# Reshaping a minibinder against a plant leucine-rich repeat protein

The target is a protein from Triticinae that carries a plant-type leucine-rich repeat N-terminal domain, and the starting design is a 78-residue minibinder. Every structure and outcome here is a computer prediction, and nothing has been measured.

Target sequence: MSAAVLFACILYAKSADLNSDKQALLAFPASLPHGRKLNWSSTTPVCTSWLGVKCTPDNSRVHTLCLPALGLFGPIPLDTLGKLDAQEVLSLRSNRLTVELPPDVGSIPSLHSLYLQHNNLCGIIPTTLSSSLTFLDLCYNTFDGEIPLSVQNLTGLTAILLQNNSLSGPIPDLRLAK

Starting design: MKKLKKTKDGNFIYEEKDEKTGKINSVYRLKPIKNLYDLAQVLYRGFGFSKEQIKEFYKKYKLDTKKIDEYYEKIKEI

Folding the sequences together gives this model.
């Protein structure tokens, strides 16, 4: 246990290049049951040839992943997209994704905009969301429970869209967010 | 047209619960002067506005309309 935890912490702390982003992206479709083929190949350039992928201006990291309306289904796997720690924009909108939003995806440290609307995601909205979020769209899913009060701490949040879910309870005072 | 509420600090707020079920239909917060792209996104994604309806909304509130076509194309790609 402790050696395995230490080993995992060391590996996690050493990510931060385009190749590690590439491996995280390749793990994502391999974990989903089925969907449209993404044309992602280990032999092609990530930043110029991979559907839905845009990199930072210097091509050093993945910045944006947008895969809308591709018929993706099944759960969003842990330890795939959540490893894209320079990613600012993620869109998987208008697919058929299921189960819960994984906490590592919602808390990607650089994440600025998250678009997951029009899927079949369920369960609670994670209480640990990226402090960098400015735009969050979760509408047209089956999220339930309450809006987590932790959204009040997202001081950069300018827009949150939650319509057409199963949420209830009090609406946090977003005007007081720090 | 949905009910946008302008706050004392110059933001736009919309919050709605379903009267029959107590379910939360929409929540958003906007700072419209410095974030015209995000305003366009909320109008499109949250309120279902067409590009023309977004232009009319910006005209109504005397907001800059010059980049709406550009915003709309970016919004549809995401």
């Amino acid at each position: 246990m402790s050696a395995a935890v230490l080993f995992a912490c060391i590996l996690y702390a050493k990510s931060a290049d385009l190749n590690s982003d590439k491996q995280a992206l390749l793990a994502f479709p391999a974990s989903l049951p089925h969907g449209r083929k993404l044309n992602w190949s280990s032999t092609t350039p990530v930043c110029t040839s991979w559907l839905g992928v845009k990199c930072t201006p210097d091509n050093s990291r993945v910045h944006t992943l947008c895969l809308p309306a591709l018929g993706l289904f099944g759960p969003i796997p842990l330890d795939t997209l959540g490893k894209l720690d320079a990613q600012e924009v993620l869109s998987l909108r208008s697919n058929r994704l299921t189960v819960e939003l994984p906490p590592d995806v919602g808390s990607i440290p650089s994440l600025h905009s998250l678009y997951l609307q029009h899927n079949n995601l369920c369960g609670i909205i994670p209480t640990t969301l990226s402090s960098s979020l400015t735009f969050l769209d979760l509408c047209y899913n089956t999220f339930d429970g309450e809006i987590p009060l932790s959204v009040q701490n997202l001081t950069g949040l300018t827009a949150i869209l939650l319509q057409n879910n199963s949420l209830s309870g009090p609406i946090p005072d977003l005007r007081l967010a720090k | 047209m949905k009910k946008l509420k302008k706050t004392k600090d110059g933001n736009f707020i919309y919050e709605e619960k379903d009267e029959k079920t107590g379910k939360i239909n929409s929540v958003y917060r906007l700072k419209p002067i410095k974030n015209l792209y995000d305003l366009a996104q909320v109008l499109y994604r949250g309120f279902g506005f067409s590009k023309e309806q977004i232009k009319e909304f910006y005209k109504k509130y005397k907001l800059d309309t010059k980049k709406i076509d550009e915003y709309y194309e970016k919004i549809k790609e995401i």

The binder's third strand lies along the target, with Ile24 packed among target Ile147, Leu167, Ser168 and Ile171. Its first helix sets Asp38, Gln41, Val42 and Arg45 over a surface formed by target Tyr115, Phe135 and Leu161. The binder's terminal Ile78 reaches target Cys66 and Tyr115.

Each trial is compared with the incumbent, the best design up to that point.

## Trial 1: p.Asn25Asp

The change p.Asn25Asp is predicted to be tolerated. Binder Asn25, in the third strand, only grazes target Gln163 and Asn164. Aspartate is similarly peripheral, which may be why its charge matters little. The incumbent stays.

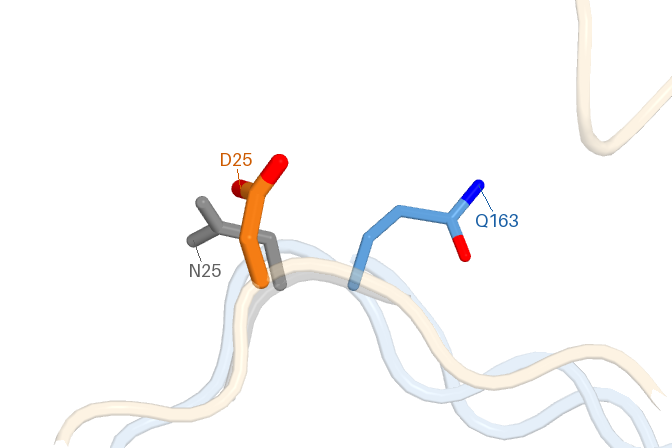
Close-up of p.Asn25Asp near target Gln163, with the old side chain in gray, the new one in orange and the target in blue. These views use one predicted model apiece and draw its polar contacts as dashes; only those that persist from model to model count as bonds in the text.

## Trial 2: p.Ile78Asp

With p.Ile78Asp, computed binding goes down sharply. Binder Ile78 packs against target Cys66 and Tyr115, while its backbone hydrogen-bonds to target Ser91 and Arg93. The aspartate variant cannot be placed reliably, so its contacts are unknown. A charged carboxylate is plausibly a poor substitute for hydrocarbon here, and isoleucine is kept.

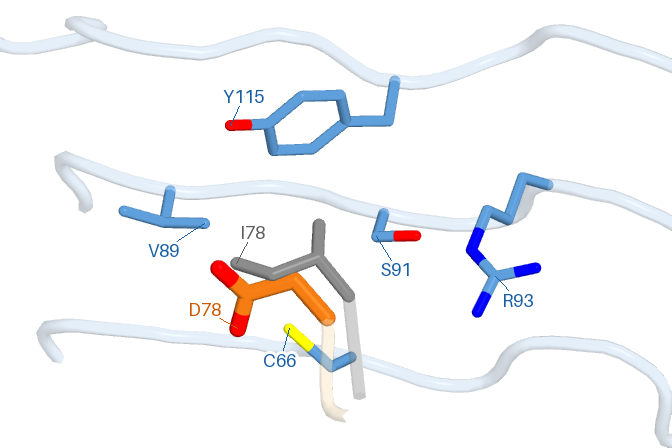
The change p.Ile78Asp with target Cys66, Ser91, Arg93 and Tyr115.

## Trial 3: p.Lys17Gln

After p.Lys17Gln, the design ranks about level with the incumbent. Binder Lys17, in the second strand, hydrogen-bonds to the backbone of target Gly169. Glutamine makes the same bond, suggesting that a neutral donor serves as well as a charged one. The change is not retained.

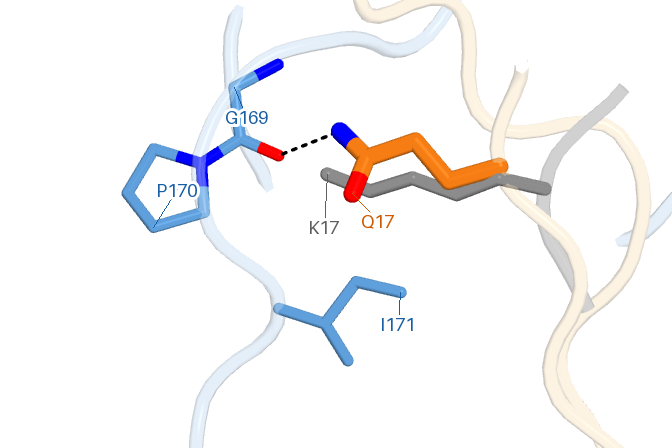
The change p.Lys17Gln beside target Gly169, Pro170 and Ile171.

## Trial 4: p.Arg45Tyr

The change p.Arg45Tyr is predicted to be advantageous. Binder Arg45, on the first helix, packs against target Tyr115 but brings its positive charge close to target Arg93. Tyrosine packs against both, so the likely benefit is a neutral ring in place of a repulsive charge.

The binder's tail gives up its backbone bonds to target Arg93 and its contact with target Cys66. Even so, this design becomes the incumbent.

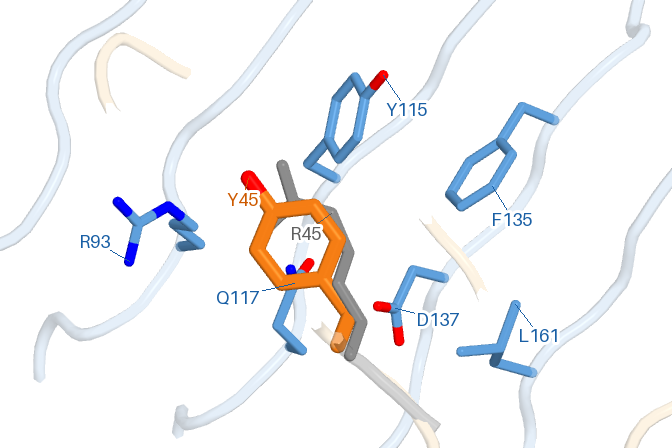
The change p.Arg45Tyr among target Arg93, Tyr115 and Gln117.

## Trial 5: p.Ser26Ala

Computed binding holds steady with p.Ser26Ala. Binder Ser26, in the third strand, just brushes target Gln163, as does alanine, so the hydroxyl appears dispensable. Elsewhere, binder Asn25 loses a backbone bond to target Asn164 with no evident penalty. Serine stays in the incumbent.

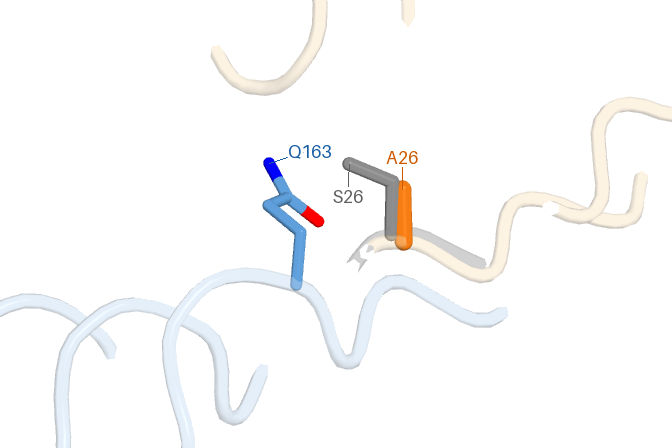
The change p.Ser26Ala next to target Gln163.

## Trial 6: p.Ile78Val

The change p.Ile78Val is predicted to be tolerated. At the binder's end, valine preserves both the packing on target Tyr115 and the backbone bond to target Ser91. Taken with the aspartate result, this suggests that nonpolar character matters more than one extra carbon. The incumbent keeps Ile78.

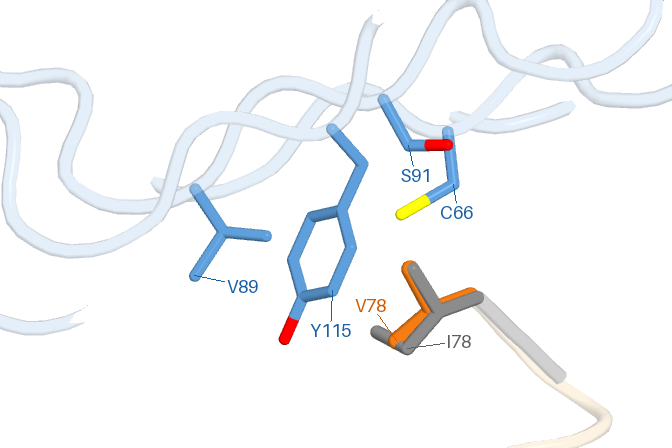
The change p.Ile78Val with target Cys66, Val89, Ser91 and Tyr115.

## Trial 7: p.Tyr37Lys

The design carrying p.Tyr37Lys ranks worse. Binder Tyr37, on the first helix, makes only glancing contact with target Tyr115, and lysine finds no lasting partner.

The losses fall on its binder neighbors: Asp38 no longer bonds to target Thr158, Gln41 leaves target Phe135, and Tyr45 leaves target Tyr115. New hydrogen bonds elsewhere do not make up for this. The ring may help seat the helix, and it is kept.

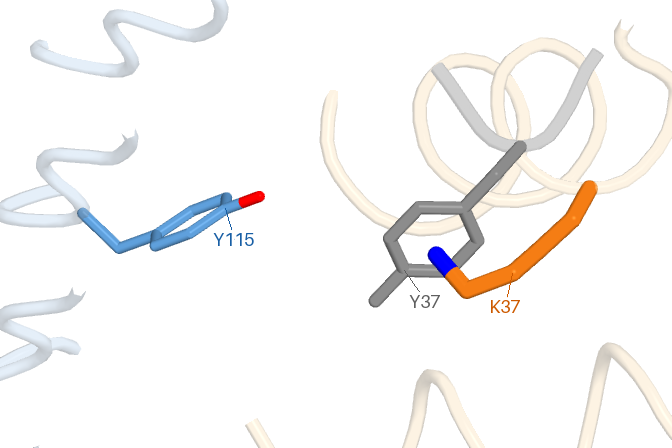
The change p.Tyr37Lys near target Tyr115.

## Trial 8: p.Arg29Tyr

Computed binding goes up with p.Arg29Tyr. Binder Arg29, in the third strand, pairs its backbone with target Ile160 and packs on target Leu174. Tyrosine lacks that pairing, but it hydrogen-bonds to the backbone of target Leu174 and packs on both that residue and target Arg175.

An uncharged side chain may suit these nonpolar and positive surroundings better. Tyr29 joins Tyr45 in the new incumbent.

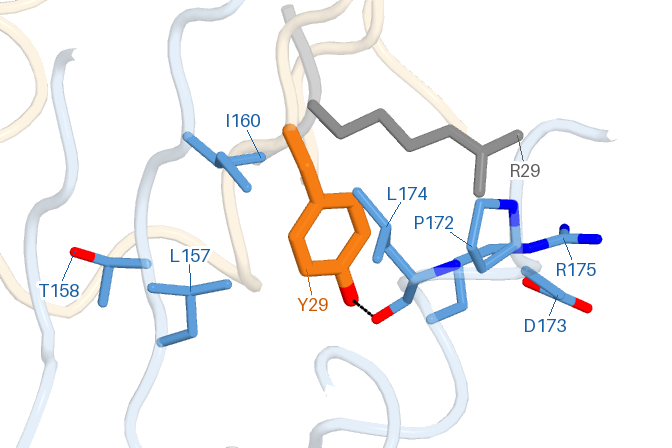
The change p.Arg29Tyr with target Ile160, Leu174 and Arg175.

## Trial 9: p.Leu30Ile

With p.Leu30Ile, the design ranks neither better nor worse. Binder Leu30, just past the third strand, pairs its backbone with target Thr158 and packs on target Ala159. Isoleucine keeps the pairing and loses the packing, so the backbone bond may be the more important part. Leucine remains.

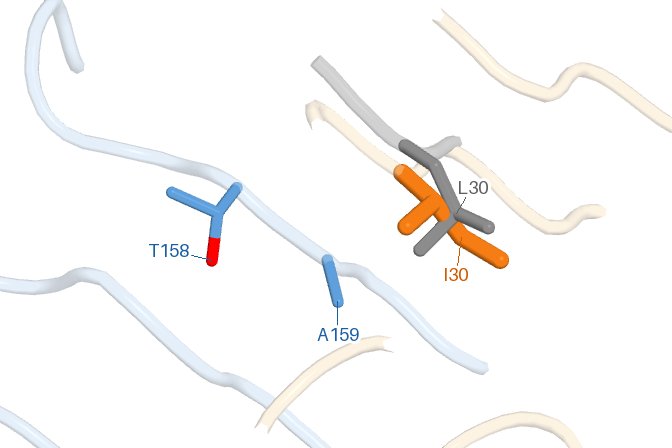
The change p.Leu30Ile beside target Thr158 and Ala159.

## Trial 10: p.Ser26Ala/p.Ile33Val

Together, p.Ser26Ala/p.Ile33Val are predicted to be advantageous. Where binder Ser26 only skimmed target Gln163, Ala26 now forms a backbone hydrogen bond with target Leu162. Binder position 33, in a loop, has no consistent target contact as either isoleucine or valine.

Closer strand pairing could explain the gain, but neither change can take the credit. Alanine alone was neutral in an earlier incumbent, and valine is untested alone. Both are carried forward.

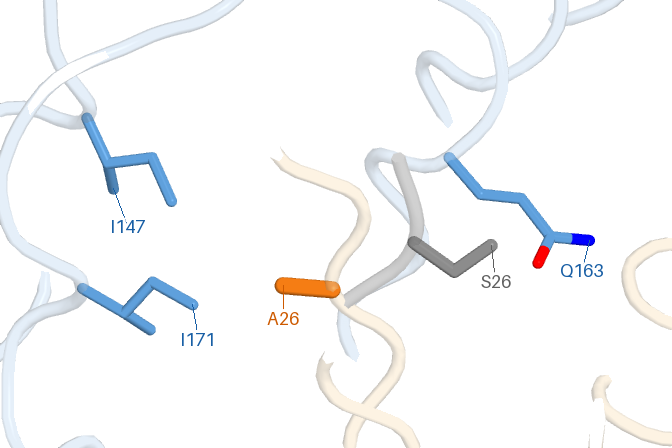
The change p.Ser26Ala with target Ile147, Gln163 and Ile171.

## Trial 11: p.Gly46Met

The change p.Gly46Met is predicted to be damaging. Binder Gly46, on the first helix, hydrogen-bonds through its backbone to target Gln163. Methionine replaces that bond with packing on target Leu161 and Gln163.

The strand pairing also shifts. Binder Val27, Tyr29 and Lys31 form backbone bonds with target Leu162, Ile160 and Thr158, respectively, while binder Leu30 loses its bond to Thr158. The added bulk may push the strand along by one residue, and glycine is kept.

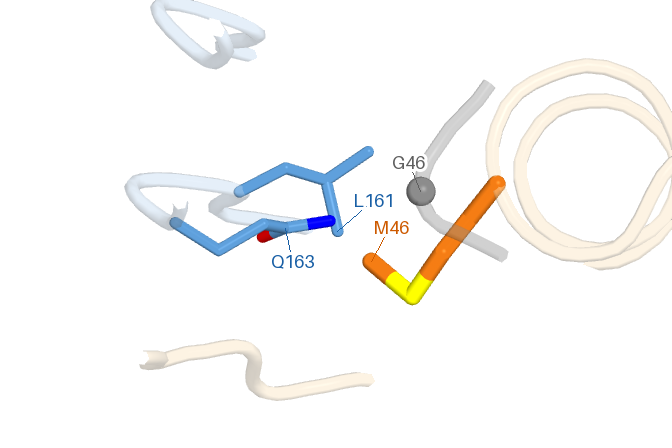
The change p.Gly46Met against target Leu161 and Gln163.

## Trial 12: p.Ala26Thr

Computed binding goes down with p.Ala26Thr. The backbone bond between binder Ala26 and target Leu162 disappears, and threonine packs on target Gln163 instead. Since serine and alanine both fit this strand position, threonine's extra branch probably takes up too much room. Ala26 stays.

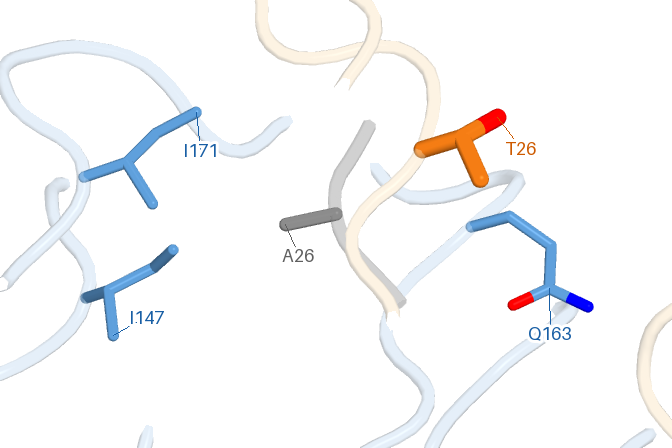
The change p.Ala26Thr near target Ile147, Gln163 and Ile171.

## Trial 13: p.Ala26Asn/p.Tyr45His

The pair p.Ala26Asn/p.Tyr45His ranks worse. Like threonine, binder Asn26 trades the backbone bond with target Leu162 for packing on target Gln163. On the helix, binder His45 still touches target Arg93 and Tyr115 but misses Gln117, which the larger tyrosine reaches.

The shifted strand pairing returns, and binder Asp38 loses target Phe135 and Thr158. Either change could be responsible, and neither is adopted.

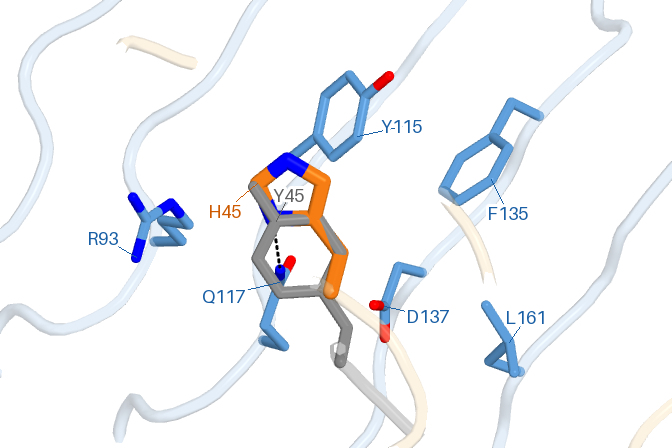
The change p.Tyr45His among target Arg93, Tyr115 and Gln117.

## Trial 14: p.Val42Ser

The change p.Val42Ser is predicted to be damaging. Binder Val42, on the first helix, packs on target Leu161. Serine does too, so the contacts alone do not explain the drop. A small polar group probably covers this hydrophobic patch less well, and valine is retained.

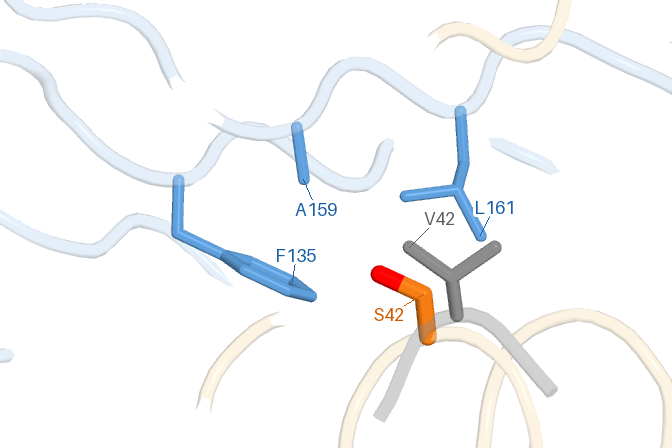
The change p.Val42Ser over target Phe135, Ala159 and Leu161.

## Trial 15: p.Tyr29Lys

With p.Tyr29Lys, computed binding goes down. In the current incumbent, binder Tyr29 has moved away from target Leu174 and only skims target Thr158 and Ala159. Lysine pairs its backbone with target Ile160, packs on target Leu174 and hydrogen-bonds to that residue's backbone.

These added contacts come with the shifted strand pairing, and binder Leu30 again lets go of target Thr158. Lysine resembles the original arginine, so a long, positive side chain may encourage a less favorable alignment. The incumbent stands.

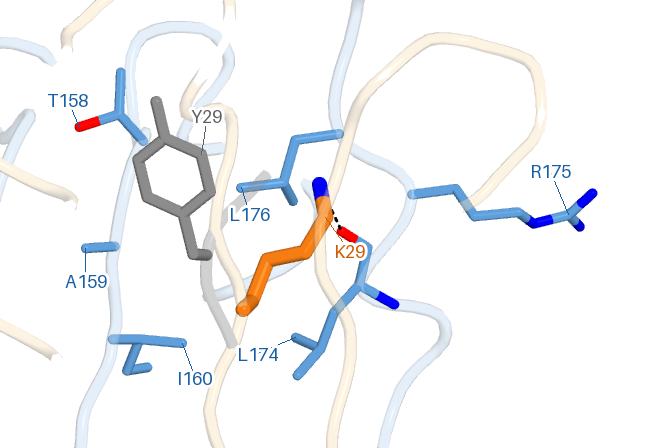
The change p.Tyr29Lys with target Thr158, Ile160, Leu174 and Arg175.

## Trial 16: p.Tyr29Val

The design with p.Tyr29Val ranks far better. Like the tyrosine it replaces, binder Val29 has only slight contact with target Thr158 and Ala159, so its own contacts do not explain the gain.

New packing appears elsewhere: binder Tyr28 on target Arg175, binder Asp38 on target Ala159, and binder Val42 on target Phe135. Valine is compact, uncharged and well suited to strands, and it may let both strand and helix settle more closely. This design becomes the incumbent.

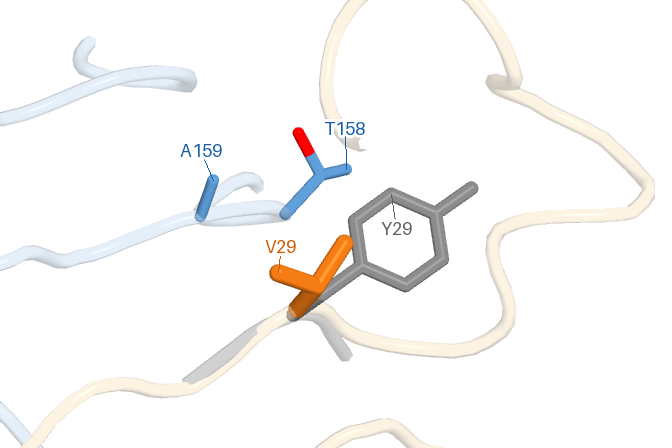
The change p.Tyr29Val beside target Thr158 and Ala159.

## The resulting design

The best design overall carries p.Ser26Ala/p.Arg29Val/p.Ile33Val/p.Arg45Tyr. It ranks far better than the start, and its interface is predicted with confidence.

Final design: MKKLKKTKDGNFIYEEKDEKTGKINAVYVLKPVKNLYDLAQVLYYGFGFSKEQIKEFYKKYKLDTKKIDEYYEKIKEI

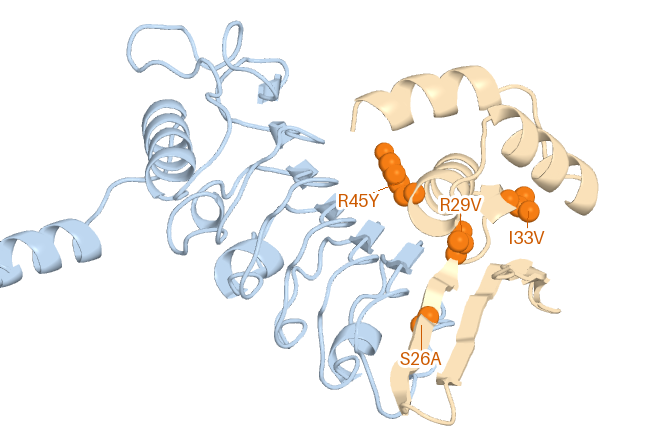
The final complex, with the target in pale blue, the binder in pale orange and the side chains that differ from the start as orange spheres.

## What this target wants

The predictions favor a binder strand paired with the target's edge, with the backbones of binder Ala26, Tyr28 and Leu30 bonded to target Leu162, Ile160 and Thr158, respectively. Binder Ile24 adds nonpolar packing around target Ile147 and Ile171, and binder Tyr28 reaches target Leu174 and Arg175. Along this strand, the models prefer a small residue at position 26 and a compact, uncharged one at 29.

On the helix, they favor binder Val42 over target Phe135 and Leu161, a neutral Tyr45 beside target Arg93, and glycine at 46, with Tyr37 left in place. Binder Asp38 and Gln41 supply hydrogen bonds to target Thr158 and Tyr115, though neither was varied. At the binder's end, isoleucine or valine suits position 78.

The predictions argue against positive charge at binder positions 29, 37 and 45, added bulk at 26 or 46, serine at 42 and aspartate at 78. They also caution against adding contacts at the expense of strand alignment, since the variants with the shifted pairing rank worse.